# Tuning a nanobody against a thioesterase domain

Target, a thioesterase domain-containing protein from Alphaproteobacteria: MTELSVTHPVVTRVAPAELGGPGAPLAEHCSAVAIAALREAVGAGFRMTSLALDVASHPLEDADVELTARIDKRARSIVFASVEARSGMRMVFSAQGLFSAASS

Starting binder, a 118-residue nanobody: QVQLVESGGGLVQAGGSLRLSCVVSGSLFSNAYHGWYRQAPGKQRELVAAIYNPRLIDYVDSVKGRFTISKDNAKKTVYLQMNSLKPEDTADYFCNLFSWVGGNIDVWGQGTQVTVSS

Folding the sequences together gives this model.
């Protein structure tokens, strides 16, 4: 069985304060949360080599934010992963991380 | 629309060489993961080689030192040079492209058969 796309998303929740609330989400907070979620989904043995992050400008609501992290493509030593953070239907941030195997 | 067309397969004696080509149509070539996979009868498709950029190249252990993946951006073509072929390399070989652009595009070619006779 190849592991191509046969993985379930990892869903977690964070409080608005972890994203820099109240007010609009802060990129430095969202990046730390995104990196942690991506690393959890990818698993041990990989080093992140790039990160792309988009953060919403709307104020955070007073409710937990749901993070959904997924593996978009997994090769032997190269992994593409993404995470979306949503408050209800509103996107709070999204990120894409490229990972490579840590030191062959 | 992204399409992948493989060519270069065929029948070859053990110890011989073949070069597979995968021509990519469309605009996604430069910022994409390119992989060669193979599937022998009754087996699961397995990664053979992959390239994202010159510093991110991967090979399955059984082909290291014998196979080389490369790409030509101008021709929008990904190559798999297969040297010192063995009967166990016999399989259908498939080109794959993955890109985040356009909503996680993951496209496969139709395949090209490689048969290595002893």
């Amino acid at each position: 069985m190849t592991e191509l796309s046969v993985t379930h998303p990892v869903v977690t929740r964070v409080a608005p304060a972890e994203l820099g609330g109240p007010g609009a989400p802060l990129a430095e907070h969202c990046s730390a949360v995104a990196i942690a979620a991506l690393r959890e989904a990818v698993g041990a043995g990989f080093r992140m080599t790039s990160l792309a992050l988009d953060v919403a400008s709307h104020p955070l609501e007073d409710a937990d934010v749901e993070l959904t992290a997924r593996i978009d493509k997994r090769a032997r030593s190269i992994v593409f992963a993404s995470v979306e953070a949503r408050s209800g239907m509103r996107m709070v941030f999204s990120a894409q991380g490229l990972f490579s195997a840590a030191s062959s | 629309q992204v399409q992948l067309v493989e060519s270069g397969g065929g029948l070859v004696q053990a110890g011989g060489s073949l070069r597979l080509s995968c021509v990519v149509s469309g605009s996604l070539f430069s910022n994409a993961y390119h992989g060669w996979y193979r599937q022998a009868p009754g087996k699961q498709r397995e990664l053979v080689a992959a390239i994202y950029n010159p510093r991110l190249i991967d090979y399955v252990d059984s082909v290291k030192g014998r196979f080389t993946i490369s790409k030509d951006n101008a021709k929008k073509t990904v190559y798999l040079q297969m040297n010192s072929l063995k009967p166990e390399d016999t399989a259908d070989y498939f080109c794959n492209l993955f890109s985040w652009v356009g909503g996680n595009i993951d496209v496969w070619g139709q395949g090209t058969q490689v048969t290595v006779s002893s």

The site is mostly β-strand. It includes the target's charged Asp72 and Lys73, its nonpolar Ala75, Ile78, Phe80 and Leu98, and a loop carrying Arg76 and Ser77. Numbering runs sequentially along each chain, with no antibody scheme.

All structures and binding outcomes here are computer predictions, not measurements. Every mutation is in the binder, and each mutant is built on and compared with the incumbent, the best design so far.

## 1. Leu56→Glu and Asn104→Tyr

How would these mutations change engagement with the target?

Prediction: They weaken it, so the starting design stays.

In CDR2, Glu56 keeps leucine's contact with target Ile78 and adds a hydrogen bond to target Ser100. In CDR3, Tyr104 still rests against target Asp72 but loses asparagine's hydrogen bond to it. Either that loss or the new charge beside nonpolar Ile78 could be responsible.

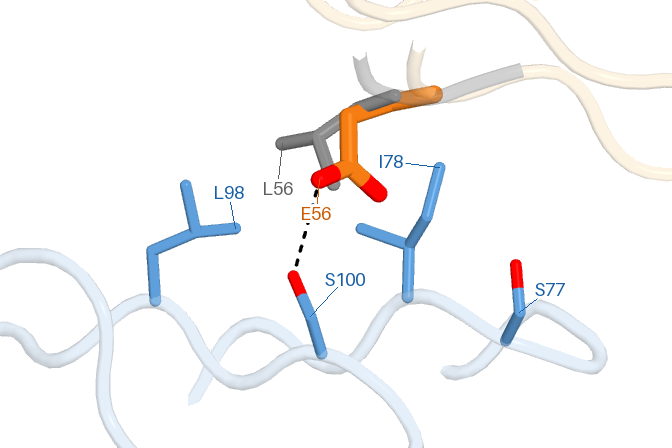
Leu56→Glu near target Ser77, Ile78, Leu98 and Ser100, with the old side chain gray, the new one orange and target residues blue. Each close-up shows one of several predicted models, with close polar atoms joined by dashes; only those that persist from model to model count as bonds in the text.

## 2. Tyr33→Asp and Asp106→Gly

Does this pair raise binding?

Prediction: It doesn't; it lowers it sharply.

Tyr33 in CDR1 lies against target Lys73, Ala75 and Phe80, while Asp106 in CDR3 forms a salt bridge with that lysine. The mutant has neither the ring nor the bridging carboxylate and cannot be placed reliably. Their separate costs are unresolved.

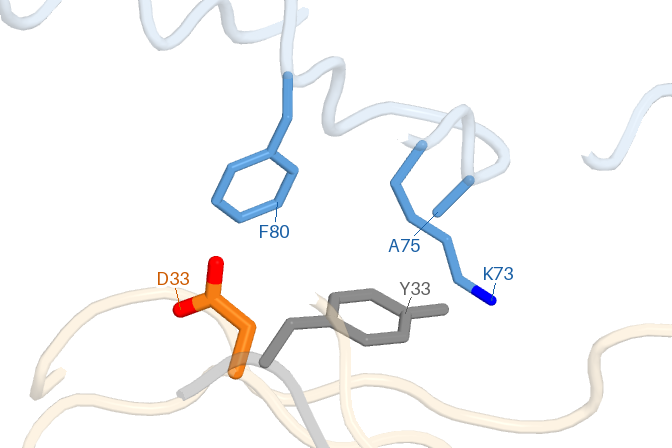
Tyr33→Asp, laid onto the earlier design's pose, with target Lys73, Ala75 and Phe80.

## 3. Leu56→Met

If this mutation is introduced, what happens to binding?

Prediction: Binding increases, and this mutant becomes the incumbent.

Leu56 touches only Ile78 on the target, whereas Met56 also reaches Leu98 and Ser100. The longer, flexible side chain probably covers more of this largely nonpolar patch.

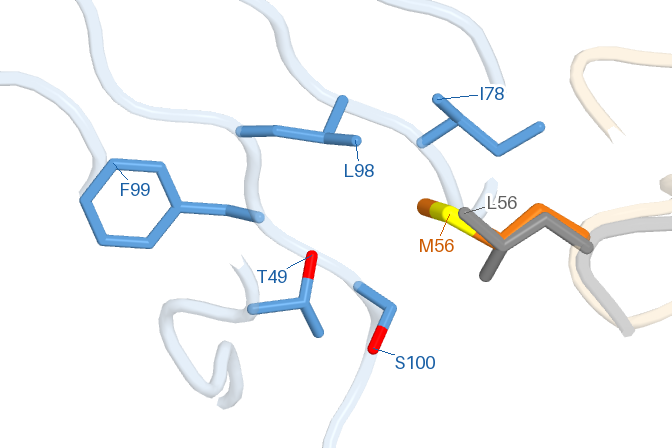
Leu56→Met with target Thr49, Ile78, Leu98, Phe99 and Ser100.

## 4. Met56→Leu and Trp100→Gln

Is this mutant predicted to strengthen or weaken binding?

Prediction: It weakens binding greatly.

Leu56 gives up methionine's extra reach. In CDR3, Gln100 keeps the hydrogen bond to target Asp72 and adds others to the target's Ala81 and Gln96, but loses tryptophan's packing against target Asp72, Gly97 and Leu98. Binder Tyr33 picks up target Ile78. The new contacts apparently cannot repay the lost surface, though the reversion at 56 probably shares the blame.

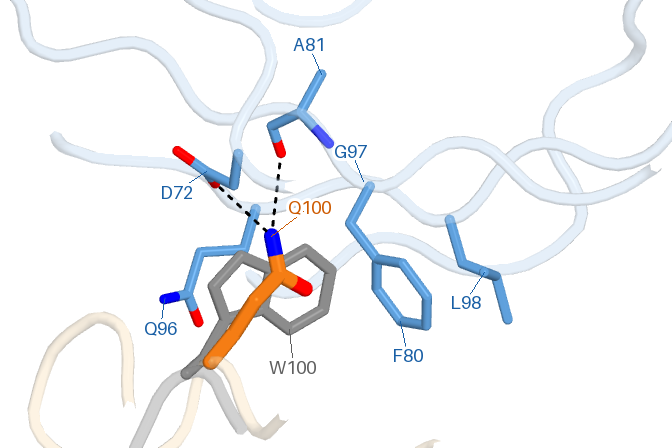
Trp100→Gln with target Asp72, Phe80, Ala81, Gln96, Gly97 and Leu98.

## 5. Asp106→Gln

Which binds more tightly in the model, this mutant or the incumbent?

Prediction: The incumbent, by far.

Neutral glutamine cannot reproduce aspartate's salt bridge to target Lys73, and no dependable pose emerges. Polarity alone seems insufficient here.

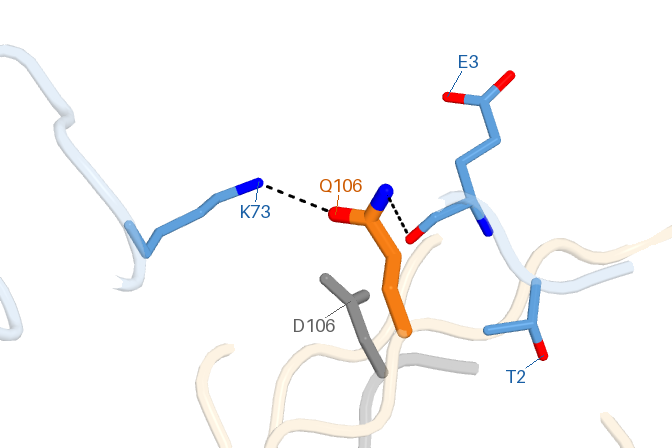
Asp106→Gln with target Thr2, Glu3 and Lys73.

## 6. Tyr52→Val

How would this mutation change engagement with the target?

Prediction: It strengthens engagement, so Val52 joins Met56 in the incumbent.

Tyr52 in CDR2 leans on target Phe80 and Leu98. Valine keeps Phe80 and trades Leu98 for Ile78. A compact nonpolar group may fit this spot more comfortably, although the exchange of contacts does not itself explain the gain.

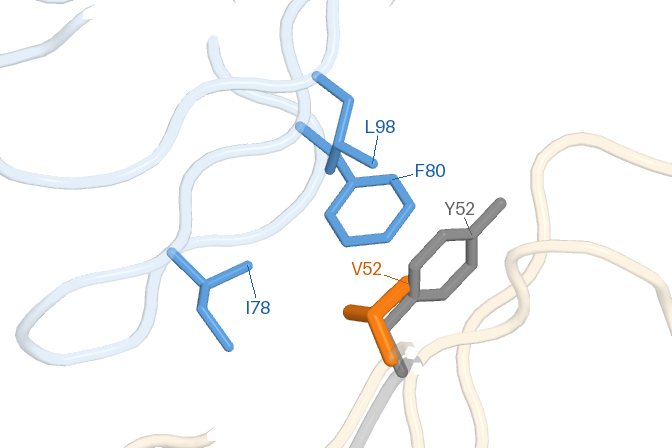
Tyr52→Val with target Ile78, Phe80 and Leu98.

## 7. Asp58→Gln

Does this mutation raise binding?

Prediction: It doesn't; binding falls steeply.

Asp58 in CDR2 grips the target's loop, pairing with the charge of Arg76 and hydrogen bonding to Ser77 and the backbone of both. With glutamine, the pose becomes uncertain. Being longer and uncharged, it probably cannot rebuild this network.

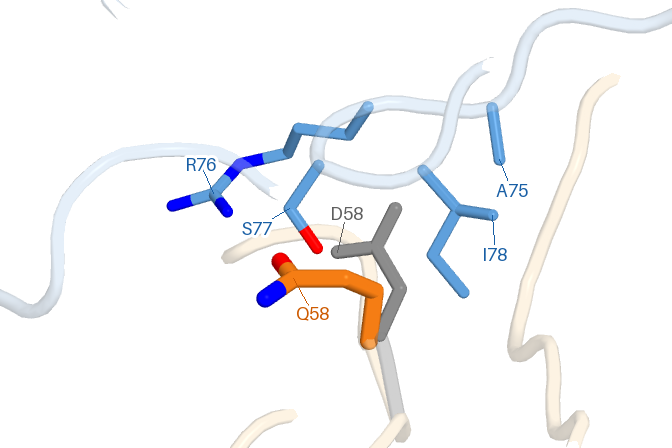
Asp58→Gln, laid onto the earlier design's pose, with target Ala75, Arg76, Ser77 and Ile78.

## 8. Tyr33→Ser

What happens to binding with serine here?

Prediction: Binding decreases markedly.

Ser33 still meets target Phe80 but loses tyrosine's contacts with target Lys73 and Ala75. Both side chains carry a hydroxyl, so the ring's breadth is probably what matters.

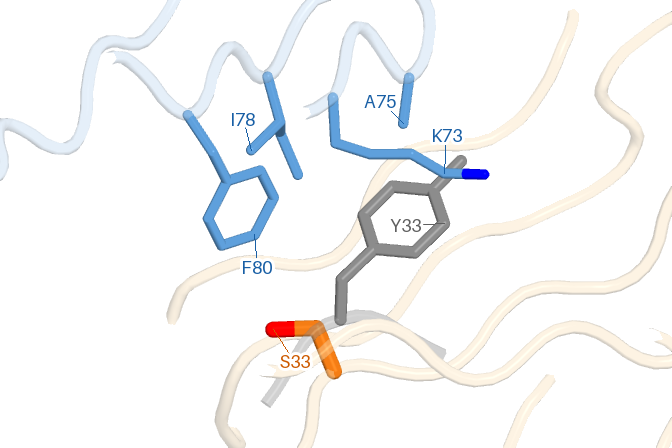
Tyr33→Ser with target Lys73, Ala75, Ile78 and Phe80.

## 9. Asp106→Gly

Is this mutation, on its own, predicted to strengthen or weaken binding?

Prediction: It weakens binding.

The salt bridge to target Lys73 disappears, and Gly106 makes no lasting contact. This again points to the charge, though the contacts do not explain why glycine costs less than glutamine did.

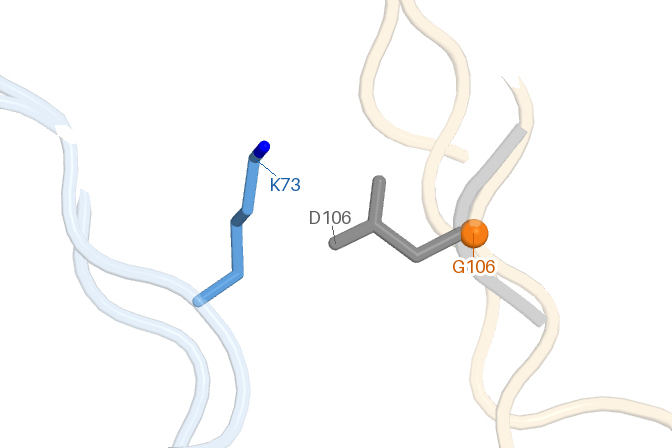
Asp106→Gly with target Lys73.

## 10. Phe98→Glu

Between this mutant and the incumbent, which is expected to bind more tightly?

Prediction: The incumbent, by a wide margin.

Phe98 in CDR3 sits against target Asp72, Lys73 and Phe80. Glutamate might in principle pair with the lysine, but the model finds no convincing placement. Losing the ring is a likely cause, perhaps worsened by repulsion from Asp72.

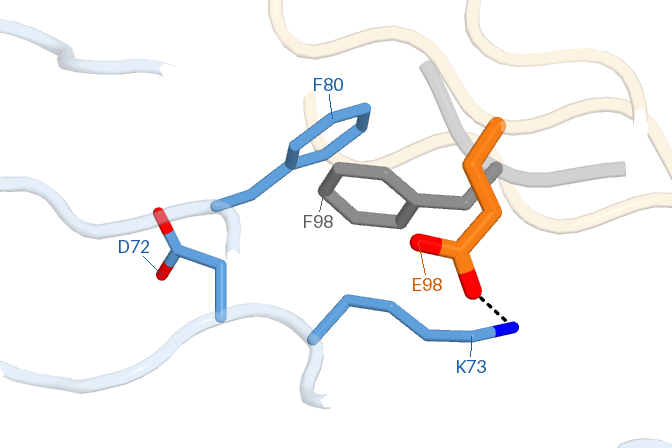
Phe98→Glu with target Asp72, Lys73 and Phe80.

## 11. Asp106→Pro

How would proline here change engagement with the target?

Prediction: It weakens engagement severely.

Pro106 loses the salt bridge to target Lys73 and finds no stable partner. Every replacement tried here removes the negative charge, and proline may also strain the CDR3 backbone.

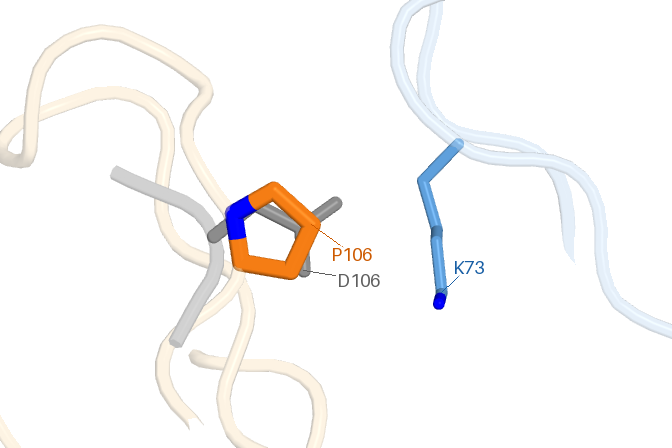
Asp106→Pro with target Lys73.

## 12. Val52→Asp and Asn104→Thr

Do these mutations raise binding?

Prediction: They don't; they lower it substantially.

Where valine nestles against target Ile78 and Phe80, Asp52 only grazes the surface. Thr104 loses the hydrogen bond to target Asp72, and binder Trp100 slips off target Leu98. A carboxylate plausibly suits this greasy patch poorly, but neither mutation is tested alone.

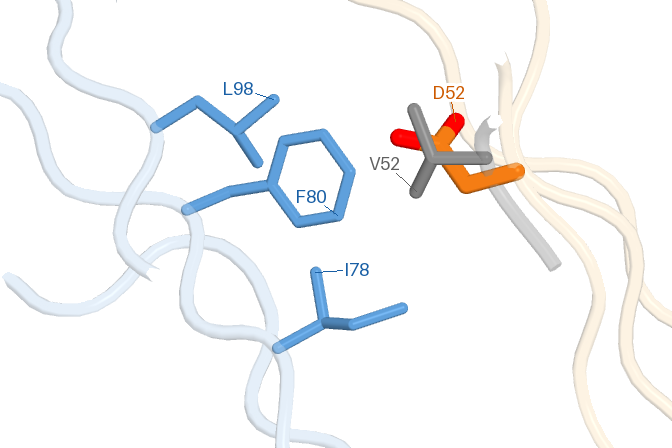
Val52→Asp with target Ile78, Phe80 and Leu98.

## 13. Asn96→Ala

If alanine goes in here, what happens to binding?

Prediction: Binding drops sharply.

Asn96 in CDR3 hydrogen bonds to target Lys73. Alanine's methyl group cannot, and the complex is no longer modelled with confidence. The amide may help hold the lysine in place for its other partners.

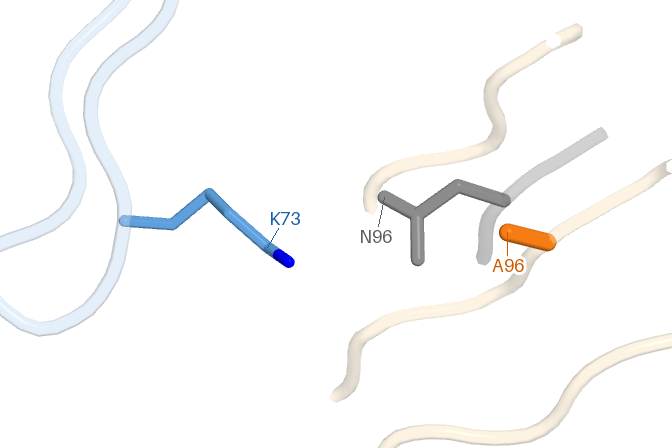
Asn96→Ala with target Lys73.

## 14. Phe98→Asn

Is this mutant predicted to strengthen or weaken binding?

Prediction: It weakens binding greatly.

The ring that covers target Asp72, Lys73 and Phe80 is gone, and no reliable pose remains. Since neutral asparagine suffers as glutamate does, lost packing explains both better than charge repulsion.

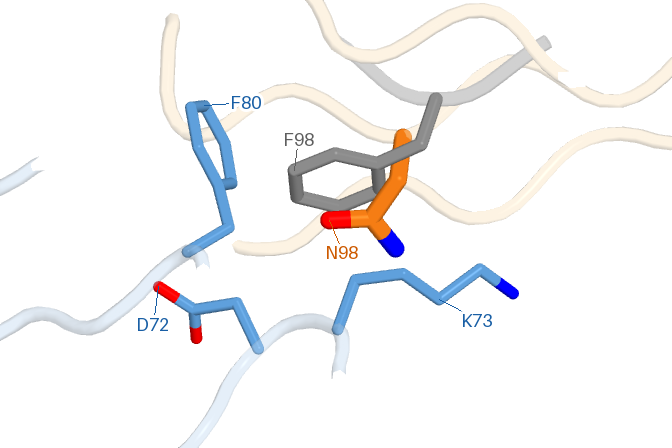
Phe98→Asn with target Asp72, Lys73 and Phe80.

## 15. Asn96→Trp and Trp100→Leu

Which binds more tightly in the model, this mutant or the incumbent?

Prediction: The incumbent, by a long way.

Trp96 removes the amide that bonds to target Lys73. Leu100 cannot make tryptophan's hydrogen bond to target Asp72 and offers less surface to target Phe80, Gln96, Gly97 and Leu98. The pose is unresolved, and either mutation could be enough.

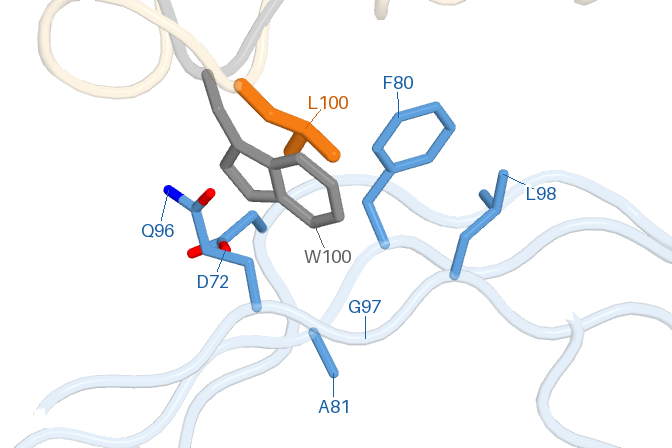
Trp100→Leu, laid onto the earlier design's pose, with target Asp72, Phe80, Ala81, Gln96, Gly97 and Leu98.

## 16. Tyr33→Asp and Ala50→Ser

How would this pair change engagement with the target?

Prediction: It weakens engagement drastically.

The mutant has no trustworthy placement. Ala50 in CDR2 only brushes target Ala75 and Ile78, whereas Tyr33 spans target Lys73, Ala75 and Phe80. Given mutant 8, ring loss is the likelier cause, though Ser50 may contribute.

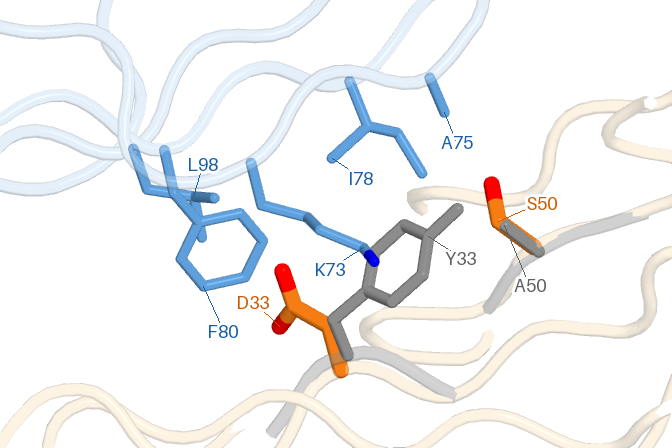
Tyr33→Asp and Ala50→Ser, laid onto the earlier design's pose, with target Lys73, Ala75, Ile78, Phe80 and Leu98.

## 17. Tyr33→Ile and Met56→Arg

Do these mutations raise binding?

Prediction: They don't; binding is far lower.

Ile33 abandons tyrosine's partners for target Ile78 and Leu98. Arg56 retains target Thr49 but loses methionine's contacts with target Ile78, Leu98 and Ser100. Although binder Leu47 gains target Arg76, Val52 leaves target Phe80 and Trp100 loses target Asp72 and Gln96. Together, the mutations appear to shift the whole fit.

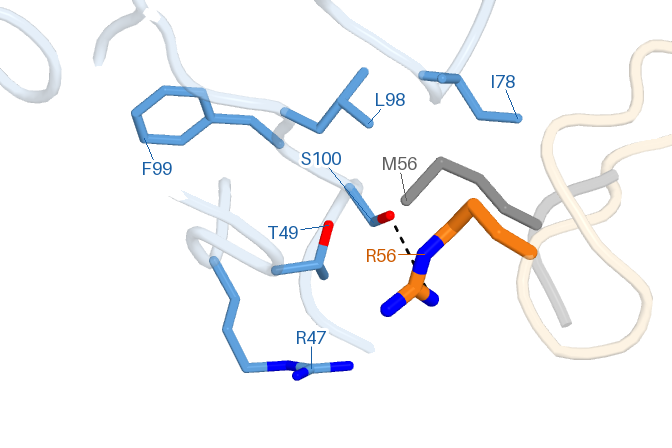
Met56→Arg with target Arg47, Thr49, Ile78, Leu98, Phe99 and Ser100.

## 18. Asn96→Ile

What happens to binding with isoleucine here?

Prediction: Binding decreases steeply.

Like alanine, isoleucine cannot hydrogen bond to target Lys73, and the pose is again uncertain. Small and larger nonpolar groups fare alike, suggesting that the amide matters more than bulk.

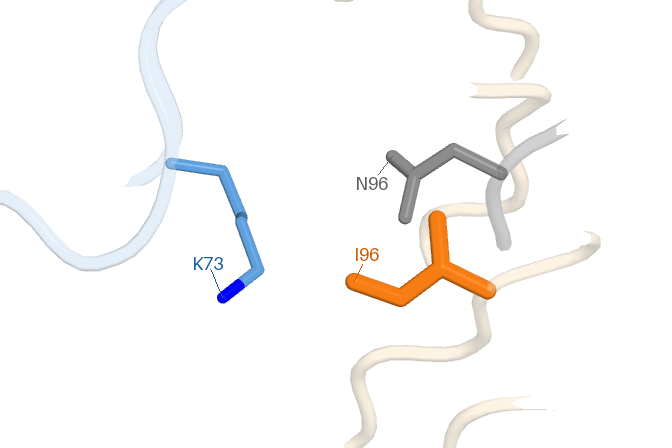
Asn96→Ile with target Lys73.

## 19. Tyr33→Trp and Ile57→Val

Is this mutant predicted to strengthen or weaken binding?

Prediction: It strengthens binding, and both mutations are kept.

Trp33 preserves tyrosine's contacts with target Lys73, Ala75 and Phe80 and extends to target Arg74 and Ile78. Position 57 in CDR2 only skims target Ser77 and Ile78, before and after. Binder Asn31 gains a hydrogen bond to target Ser50, and Asp58 now meets target Ala75. The broader ring is a plausible driver, but it is never separated from Val57.

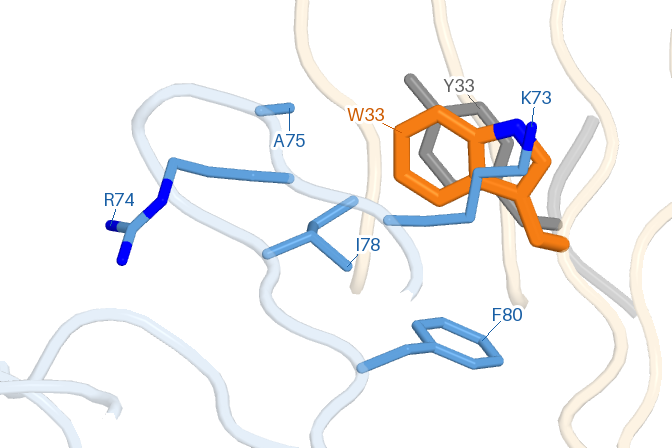
Tyr33→Trp with target Lys73, Arg74, Ala75, Ile78 and Phe80.

## The final design

Mutant 19 is the best overall, carrying Tyr33→Trp, Tyr52→Val, Leu56→Met and Ile57→Val. Its interface is modelled confidently, and its predicted binding is far better than that of the starting design.

Final sequence: QVQLVESGGGLVQAGGSLRLSCVVSGSLFSNAWHGWYRQAPGKQRELVAAIVNPRMVDYVDSVKGRFTISKDNAKKTVYLQMNSLKPEDTADYFCNLFSWVGGNIDVWGQGTQVTVSS

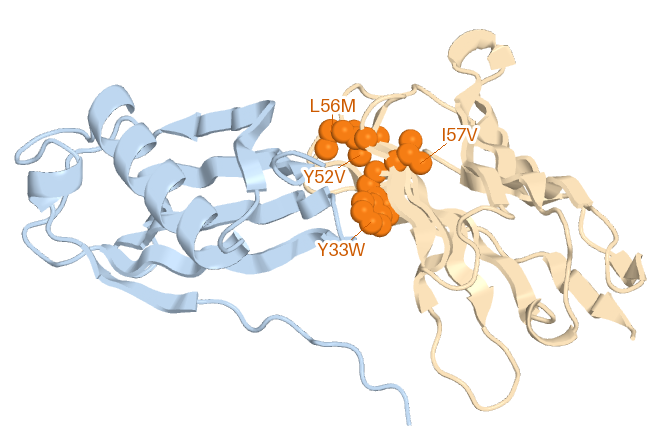
The final complex, with the target pale blue, the binder pale orange and side chains that differ from the start as orange spheres.

## What this target wants

The predictions favor aromatic cover around target Phe80, supplied by binder Trp33, Phe98 and probably Trp100, which is only mutated alongside other positions. Near target Ile78 and Leu98, they favor nonpolar side chains of suitable shape: compact valine at binder position 52 and long, flexible methionine at 56.

They also favor specific polar partners. Target Lys73 takes a hydrogen bond from binder Asn96 and a salt bridge from Asp106, while the target's Arg76–Ser77 loop suits the short carboxylate of binder Asp58.

They disfavor shrinking the binder's rings at 33 and 98, neutralizing 58 or 106, and making 96 nonpolar. Charges at 52 or 56 and replacements of Asn104 also look unfavorable, though that evidence comes only from paired mutations.